User: The target is a response regulator from Sphingomonas.

Target sequence: MRNGYGNTILVVDDEERIRSIIGEHLDECGFKTVLACNGDDALLLVKKCPEIDLIITDVKMPGILNGFDFIESALASRPTLRTIIMSGFTDEAETRRHVAQRFLIKPFTMSYLENEVYGLLEIDS

Starting binder: MRIVEIEIAILLEEANEETKERAEEEGRRKALREYGISPESPIDVKFEFIRGENLVIIFRVREN

In silico complex, binder last:
């Protein structure tokens, strides 16, 4: 069932395999996906792709911005974005988990991620 | 039925609704030229991402 039609999700993760797995799953749900491998490129895509409704980002990424920094910058320019952070356990993650609307500790299933996406986008499943 | 993925790159600084529409038209022409798929076939965007100075768009064309 393609419940995601009409919605666009930005997926940010430096690991190509993880980014691809999430992107393919969301495509199967009917979402358009925009992919970034770091926070700097992700911010450019937020600017160039106004249709992005929801962001899923890892915390640890190469470059200047980590996932928390990226989310804060994205929300400063577009406060209506829905936000999910994926993280392993770290001291920074524990103190900054409130930066995004959802905070998912790895590992988690694609079904769990999908349900969180539907919840934020208010899509009946 | 055959599904083909077509990659089109446009300059990131020039990316907007109009240039993305032209990229779709180029994708249709490439699908015809390289795979013989009718330019009237359904097409959508699967992925977009940055590579170098370009926005790369992956189109999915579904041969009917």
């Amino acid at each position: 069932m393609r419940n995601g039609y009409g919605n666009t999700i930005l997926v940010v993760d430096d690991e190509e395999r993880i980014r691809s797995i999430i992107g393919e799953h969301l495509d199967e749900c009917g979402f358009k996906t925009v992919l970034a491998c770091n926070g700097d490129d992700a911010l450019l895509l937020v600017k160039k792709c106004p249709e992005i409704d929801l962001i899923i980002t890892d915390v640890k990424m190469p470059g200047i911005l980590n996932g928390f920094d990226f989310i804060e910058s994205a929300l400063a320019s577009r406060p209506t974005l829905r936000t999910i952070i994926m993280s392993g356990f770290t001291d920074e993650a524990e103190t900054r988990r409130h930066v995004a609307q959802r905070f998912l500790i790895k590992p988690f299933t694609m079904s769990y991620l999908e349900n969180e996406v539907y919840g934020l986008l208010e899509i009946d499943s | 039925m055959r599904i083909v993925e077509i990659e089109i790159a446009i300059l990131l600084e020039e990316a907007n609704e109009e240039t993305k529409e032209r990229a779709e038209e180029e994708g249709r022409r490439k699908a015809l030229r390289e795979y013989g798929i009718s330019p009237e076939s359904p097409i959508d965007v699967k992925f977009e991402f940055i590579r170098g100075e370009n926005l790369v768009i992956i189109f999915r064309v579904r041969e009917n």

Model: Every structure and binding effect discussed here is a computer prediction rather than a measurement.

User: What does I50F do to the binder?

Model: It is predicted to be deleterious. Ile50, on the binder's second strand, rests against the target's helical residues Asp41, Leu44 and Leu45. With phenylalanine there is no reliable binding mode, perhaps because the rigid ring is too bulky. The starting design remains the reference for comparison.

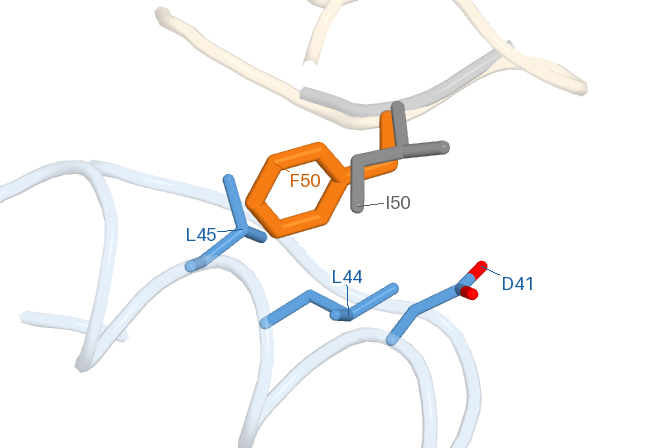
I50F is overlaid on the earlier pose near target Asp41, Leu44 and Leu45, with the old side chain gray, the new one orange and target residues blue. Here and below, any dashes link polar atoms that lie close in one sampled model; the discussion ignores those that don't recur across predictions.

User: And F49E, next door?

Model: This is a predicted loss. Binder Phe49 covers target Leu35, whereas the glutamate variant cannot be placed with confidence. A charged group is probably a poor partner for leucine.

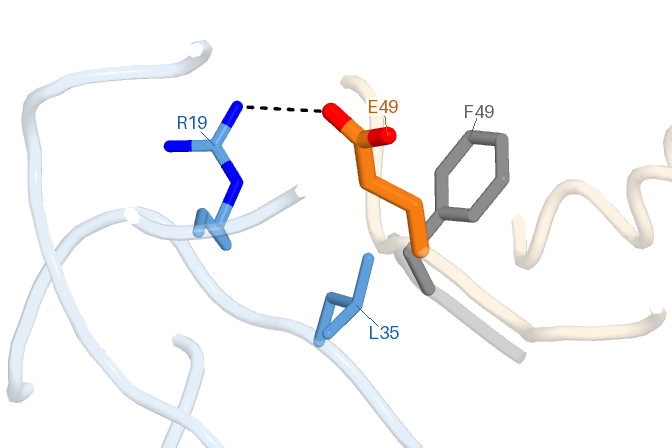
F49E is shown with target Arg19 and Leu35.

User: How does K46M fare?

Model: It comes out behind in the prediction. Binder Lys46 forms a salt bridge with target Glu24, lies against Asp27 and makes a backbone hydrogen bond to Thr33. Methionine leaves the placement uncertain, suggesting that these acidic surroundings favor a positive charge.

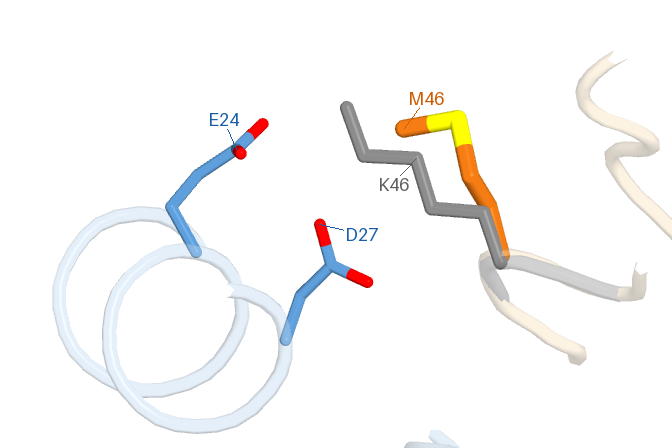
K46M is overlaid on the earlier pose beside target Glu24 and Asp27.

User: What about E13K, in a binder loop?

Model: The swap is predicted to be neutral and is not kept. Both residues make a backbone hydrogen bond to target Lys48, which may explain why reversing the charge matters little.

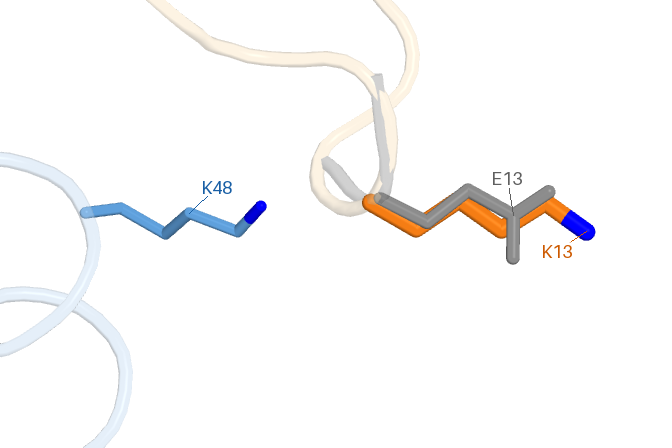
E13K is shown with target Lys48.

User: What happens with E48P?

Model: It gives a poorer predicted binder. Binder Glu48 pairs its backbone with target Thr33 and Leu35, joining the two strands. Its side chain touches Val34 and forms a salt bridge with Lys32, but sits near the like-charged Glu51. No convincing complex emerges with proline, which lacks the backbone NH such pairing needs.

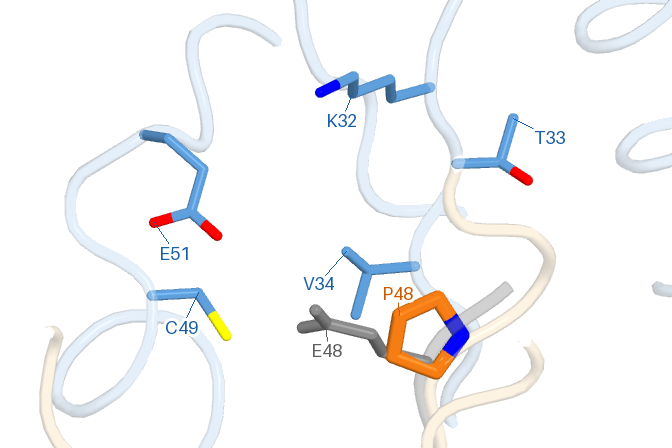
E48P is shown with target Lys32, Thr33, Val34, Cys49 and Glu51.

User: And E13P?

Model: This is predicted to be deleterious, with no dependable binding mode. Glutamate and lysine both support the backbone bond to target Lys48, so proline's restricted backbone may be disturbing the binder's loop.

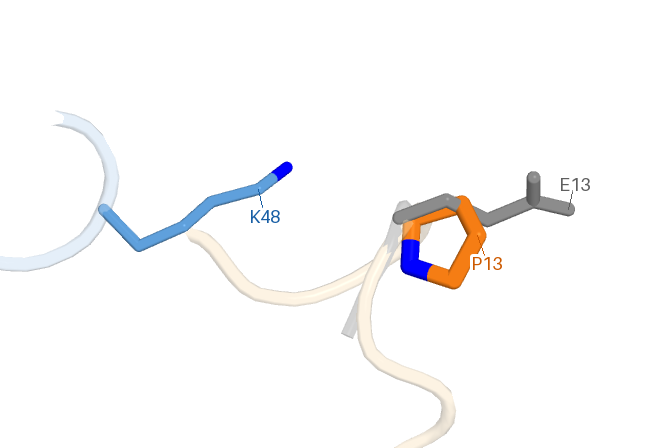
E13P is shown with target Lys48.

User: What does F49R do?

Model: It comes out behind in the prediction, and its placement is unclear. With either charge disfavored at binder position 49, the likely need is a nonpolar surface against target Leu35.

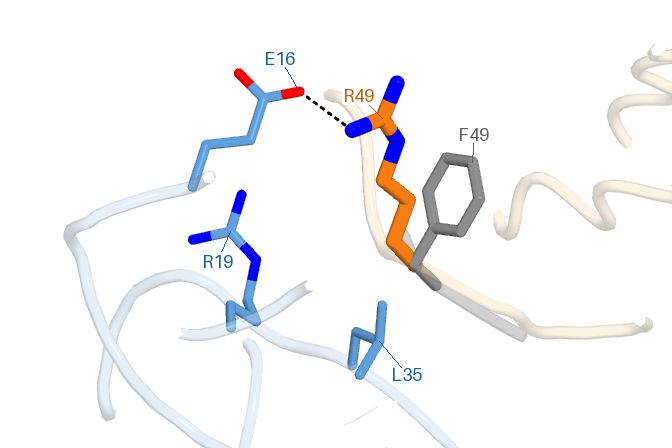
F49R is shown with target Glu16, Arg19 and Leu35.

User: How about A15D?

Model: The result is a predicted loss. Ala15, in a binder loop, only grazes target Lys48, yet aspartate leaves no trustworthy complex. So light a contact does not explain the outcome.

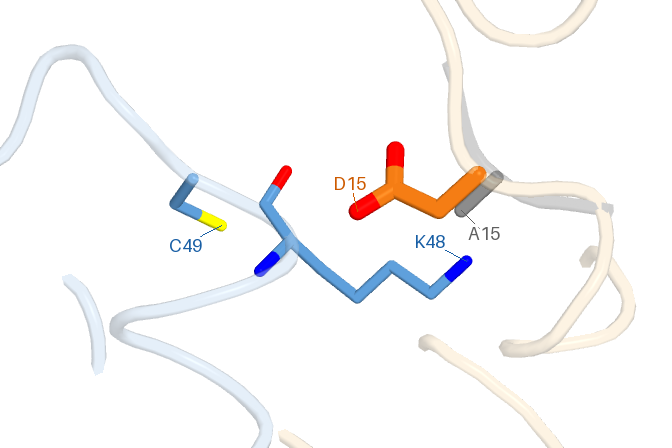
A15D is overlaid on the earlier pose near target Lys48 and Cys49.

User: What is the effect of R60P?

Model: The variant is a poorer predicted binder, without a settled position on the target. Arg60, on the binder's third strand, forms a salt bridge with target Asp27, though it also lies near the positive Arg2. Proline removes the bridge and may distort the strand; the two effects cannot be separated here.

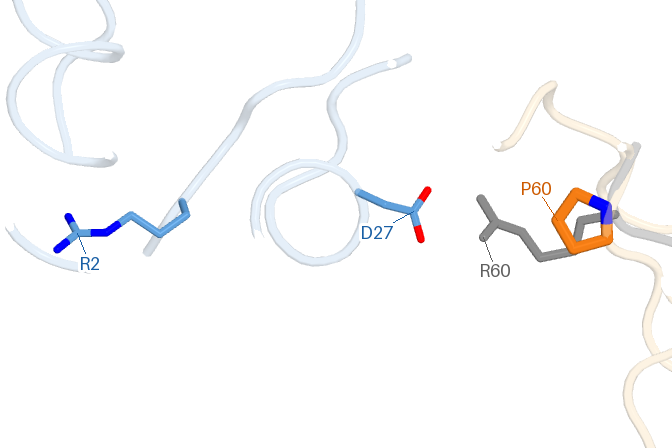
R60P is shown with target Arg2 and Asp27.

User: And E48H?

Model: It is predicted to be deleterious, with no reliable complex. Histidine can make the backbone bonds that binder Glu48 does, so its stiff, polar ring may instead fit badly by target Lys32 and Val34.

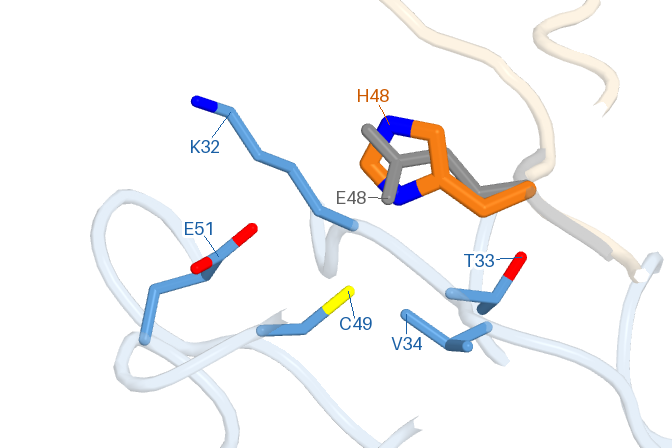
E48H is shown with target Lys32, Thr33, Val34, Cys49 and Glu51.

User: Where does V45D land?

Model: It falls behind in the prediction. Val45, on the binder's second strand, leans on target Lys32, while the aspartate variant has no clear placement. Aspartate offers less nonpolar surface and suits strands poorly, and either could contribute.

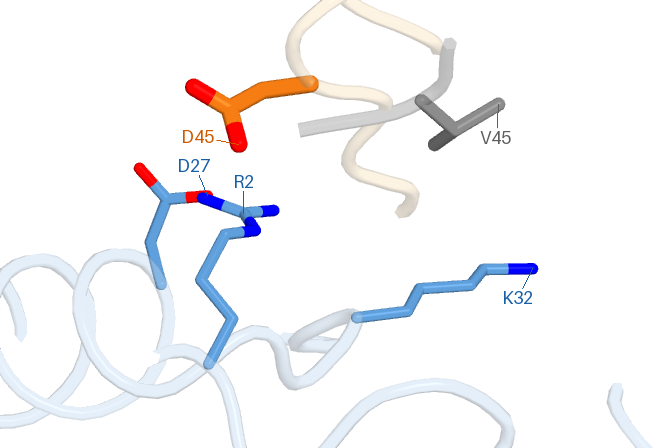
V45D is overlaid on the earlier pose near target Arg2, Asp27 and Lys32.

User: What about E48M?

Model: This swap is predicted to be beneficial and becomes the reference. Methionine preserves the backbone pairing with target Thr33 and Leu35, still touches Val34 and now reaches Cys49. The Lys32 salt bridge goes, but so does the repulsion from Glu51. A flexible, nonpolar chain seems to suit this spot better than glutamate or histidine.

Elsewhere, binder Lys20 gains a hydrogen bond to the backbone of target Lys48. It also no longer sits near target Lys32, nor binder Arg62 near target Arg2, easing like-charge encounters.

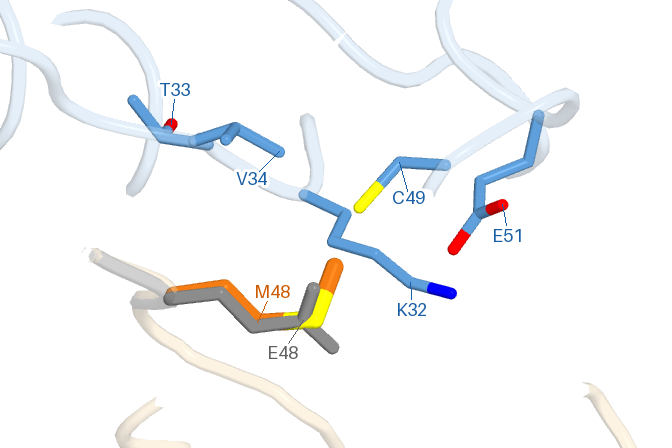
E48M is shown with target Lys32, Thr33, Val34, Cys49 and Glu51.

User: What does R28K do on that background?

Model: It is a predicted gain, so the reference now carries E48M and R28K. Neither residue at this site in the binder's first helix touches the target consistently, so the contacts leave the gain unexplained.

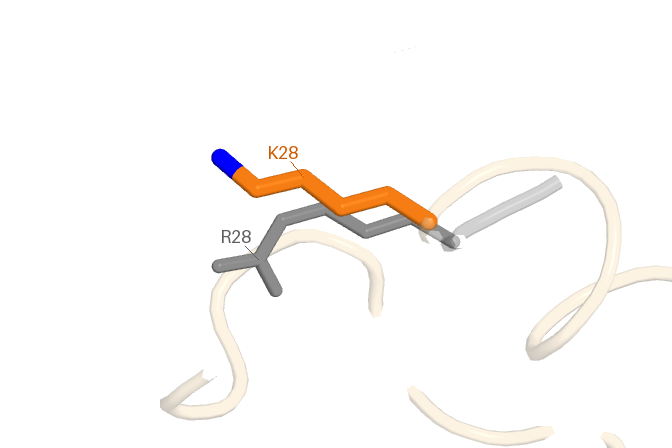
R28K is shown with no target residue close enough to draw.

User: And K20N, in the same helix?

Model: It comes out far behind in the prediction. Binder Lys20 forms a salt bridge with target Glu51 and bonds to the backbone of Lys48. The shorter, uncharged asparagine makes no lasting contact, and the backbone pairing of binder Lys46 with target Thr33 also disappears. Lysine's reach and charge appear to anchor this helix.

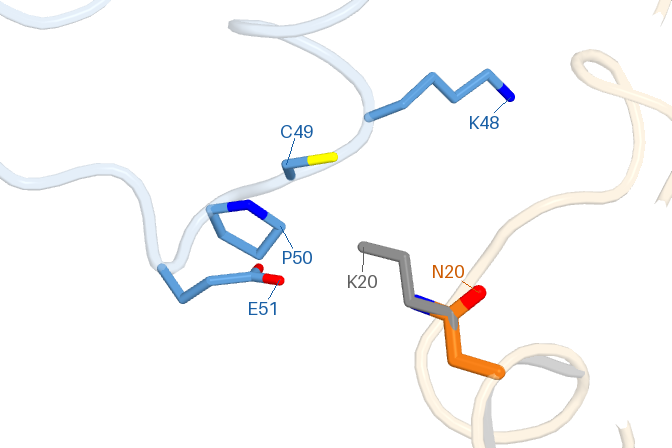
K20N is shown with target Lys48, Cys49, Pro50 and Glu51.

User: How does F47I compare?

Model: It is predicted to be neutral, leaving the reference unchanged. Phe47, on the binder's second strand, touches target Gly23, Glu24, Thr33 and Leu35; isoleucine retains only Leu35. Binder Lys46 loses its salt bridge with target Glu24 but gains a backbone hydrogen bond to Thr33. Neither the ring nor that bridge seems essential.

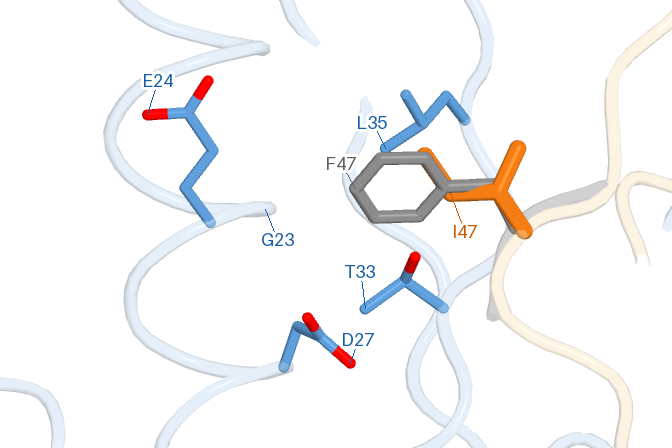
F47I is shown with target Gly23, Glu24, Asp27, Thr33 and Leu35.

User: What about V45E?

Model: The variant is a poorer predicted binder. Glutamate gives up valine's contact with target Lys32 and sits near the negative Glu51, although binder Lys46 gains a backbone hydrogen bond to target Thr33. Together with V45D, this suggests that acidic residues are unwelcome here, despite the nearby lysine.

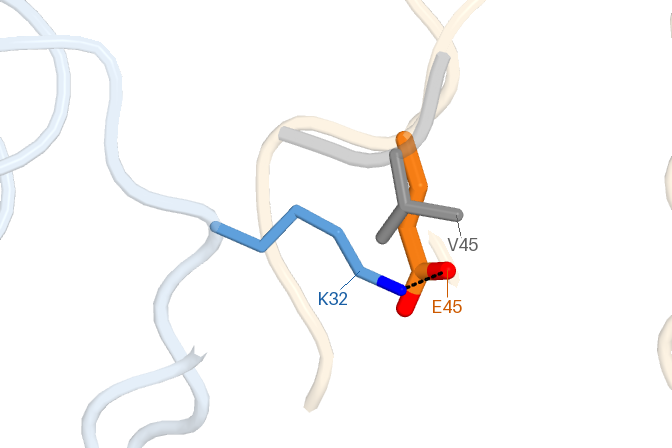
V45E is shown with target Lys32.

User: And K46F?

Model: This is a large predicted loss, with no credible binding mode. Binder Lys46 lies by target Glu24 and Asp27 while pairing its backbone with Thr33. Like methionine, phenylalanine puts a nonpolar group by those acids, a plausible mismatch.

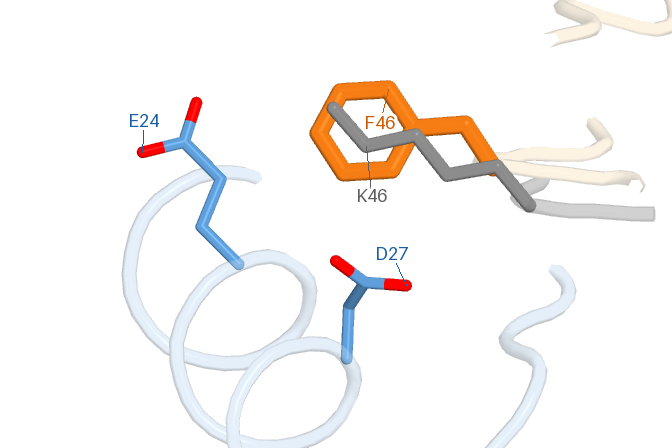
K46F is shown with target Glu24 and Asp27.

User: What does F47K do?

Model: It comes out ahead in the prediction and is kept. Of the ring's contacts with target Gly23, Glu24, Thr33 and Leu35, lysine retains only Thr33. Its charge may complement the nearby Glu24 and Asp27, but it forms no salt bridge, so the contacts do not establish the reason.

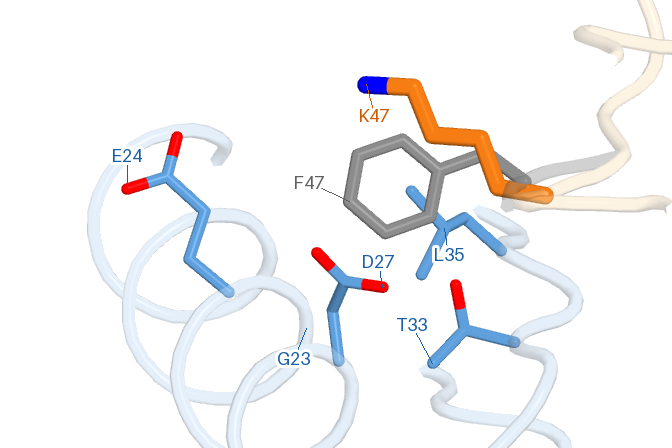
F47K is shown with target Gly23, Glu24, Asp27, Thr33 and Leu35.

User: Which design is best overall?

Model: The one combining R28K, F47K and E48M. It is a far better predicted binder than the starting design, and its interface is modelled with confidence.

Final binder: MRIVEIEIAILLEEANEETKERAEEEGKRKALREYGISPESPIDVKKMFIRGENLVIIFRVREN

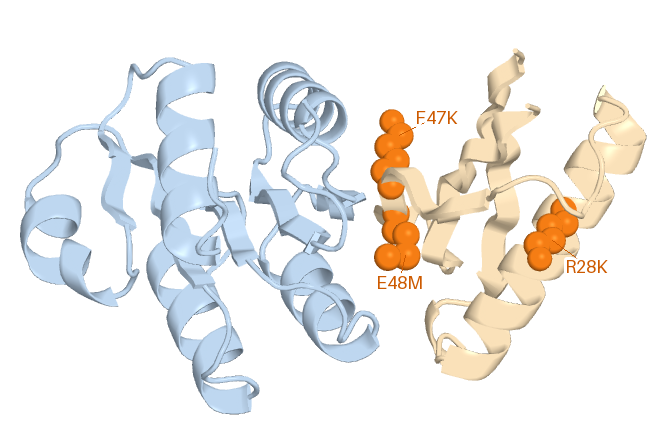
The whole final complex is shown with the target pale blue, the binder pale orange and the side chains that differ from the start as orange spheres.

User: What does this target want from a binder?

Model: The predictions favor a strand that pairs its backbone with target Thr33 and Leu35, through binder positions 46 and 48. Its nonpolar contacts come from Val45 against target Lys32, Met48 against Val34 and Cys49, Phe49 over Leu35, and Ile50 beside Asp41 and Leu45. Position 47 needs no ring, and lysine does best among the residues tried there.

Around that strand, long, positive side chains are favored near the target's acids: binder Lys20 at Glu51, and Lys46 and Arg60 at Asp27. Target Lys48 is held through backbone hydrogen bonds involving binder Leu12, Glu13 and Lys20. Lysine is also preferred to arginine at binder position 28, away from the interface.

In the binder, the predictions argue against proline at 13, 48 or 60, aspartate at 15, asparagine at 20, acids at 45, nonpolar replacements at 46, histidine at 48, charges at 49 and phenylalanine at 50.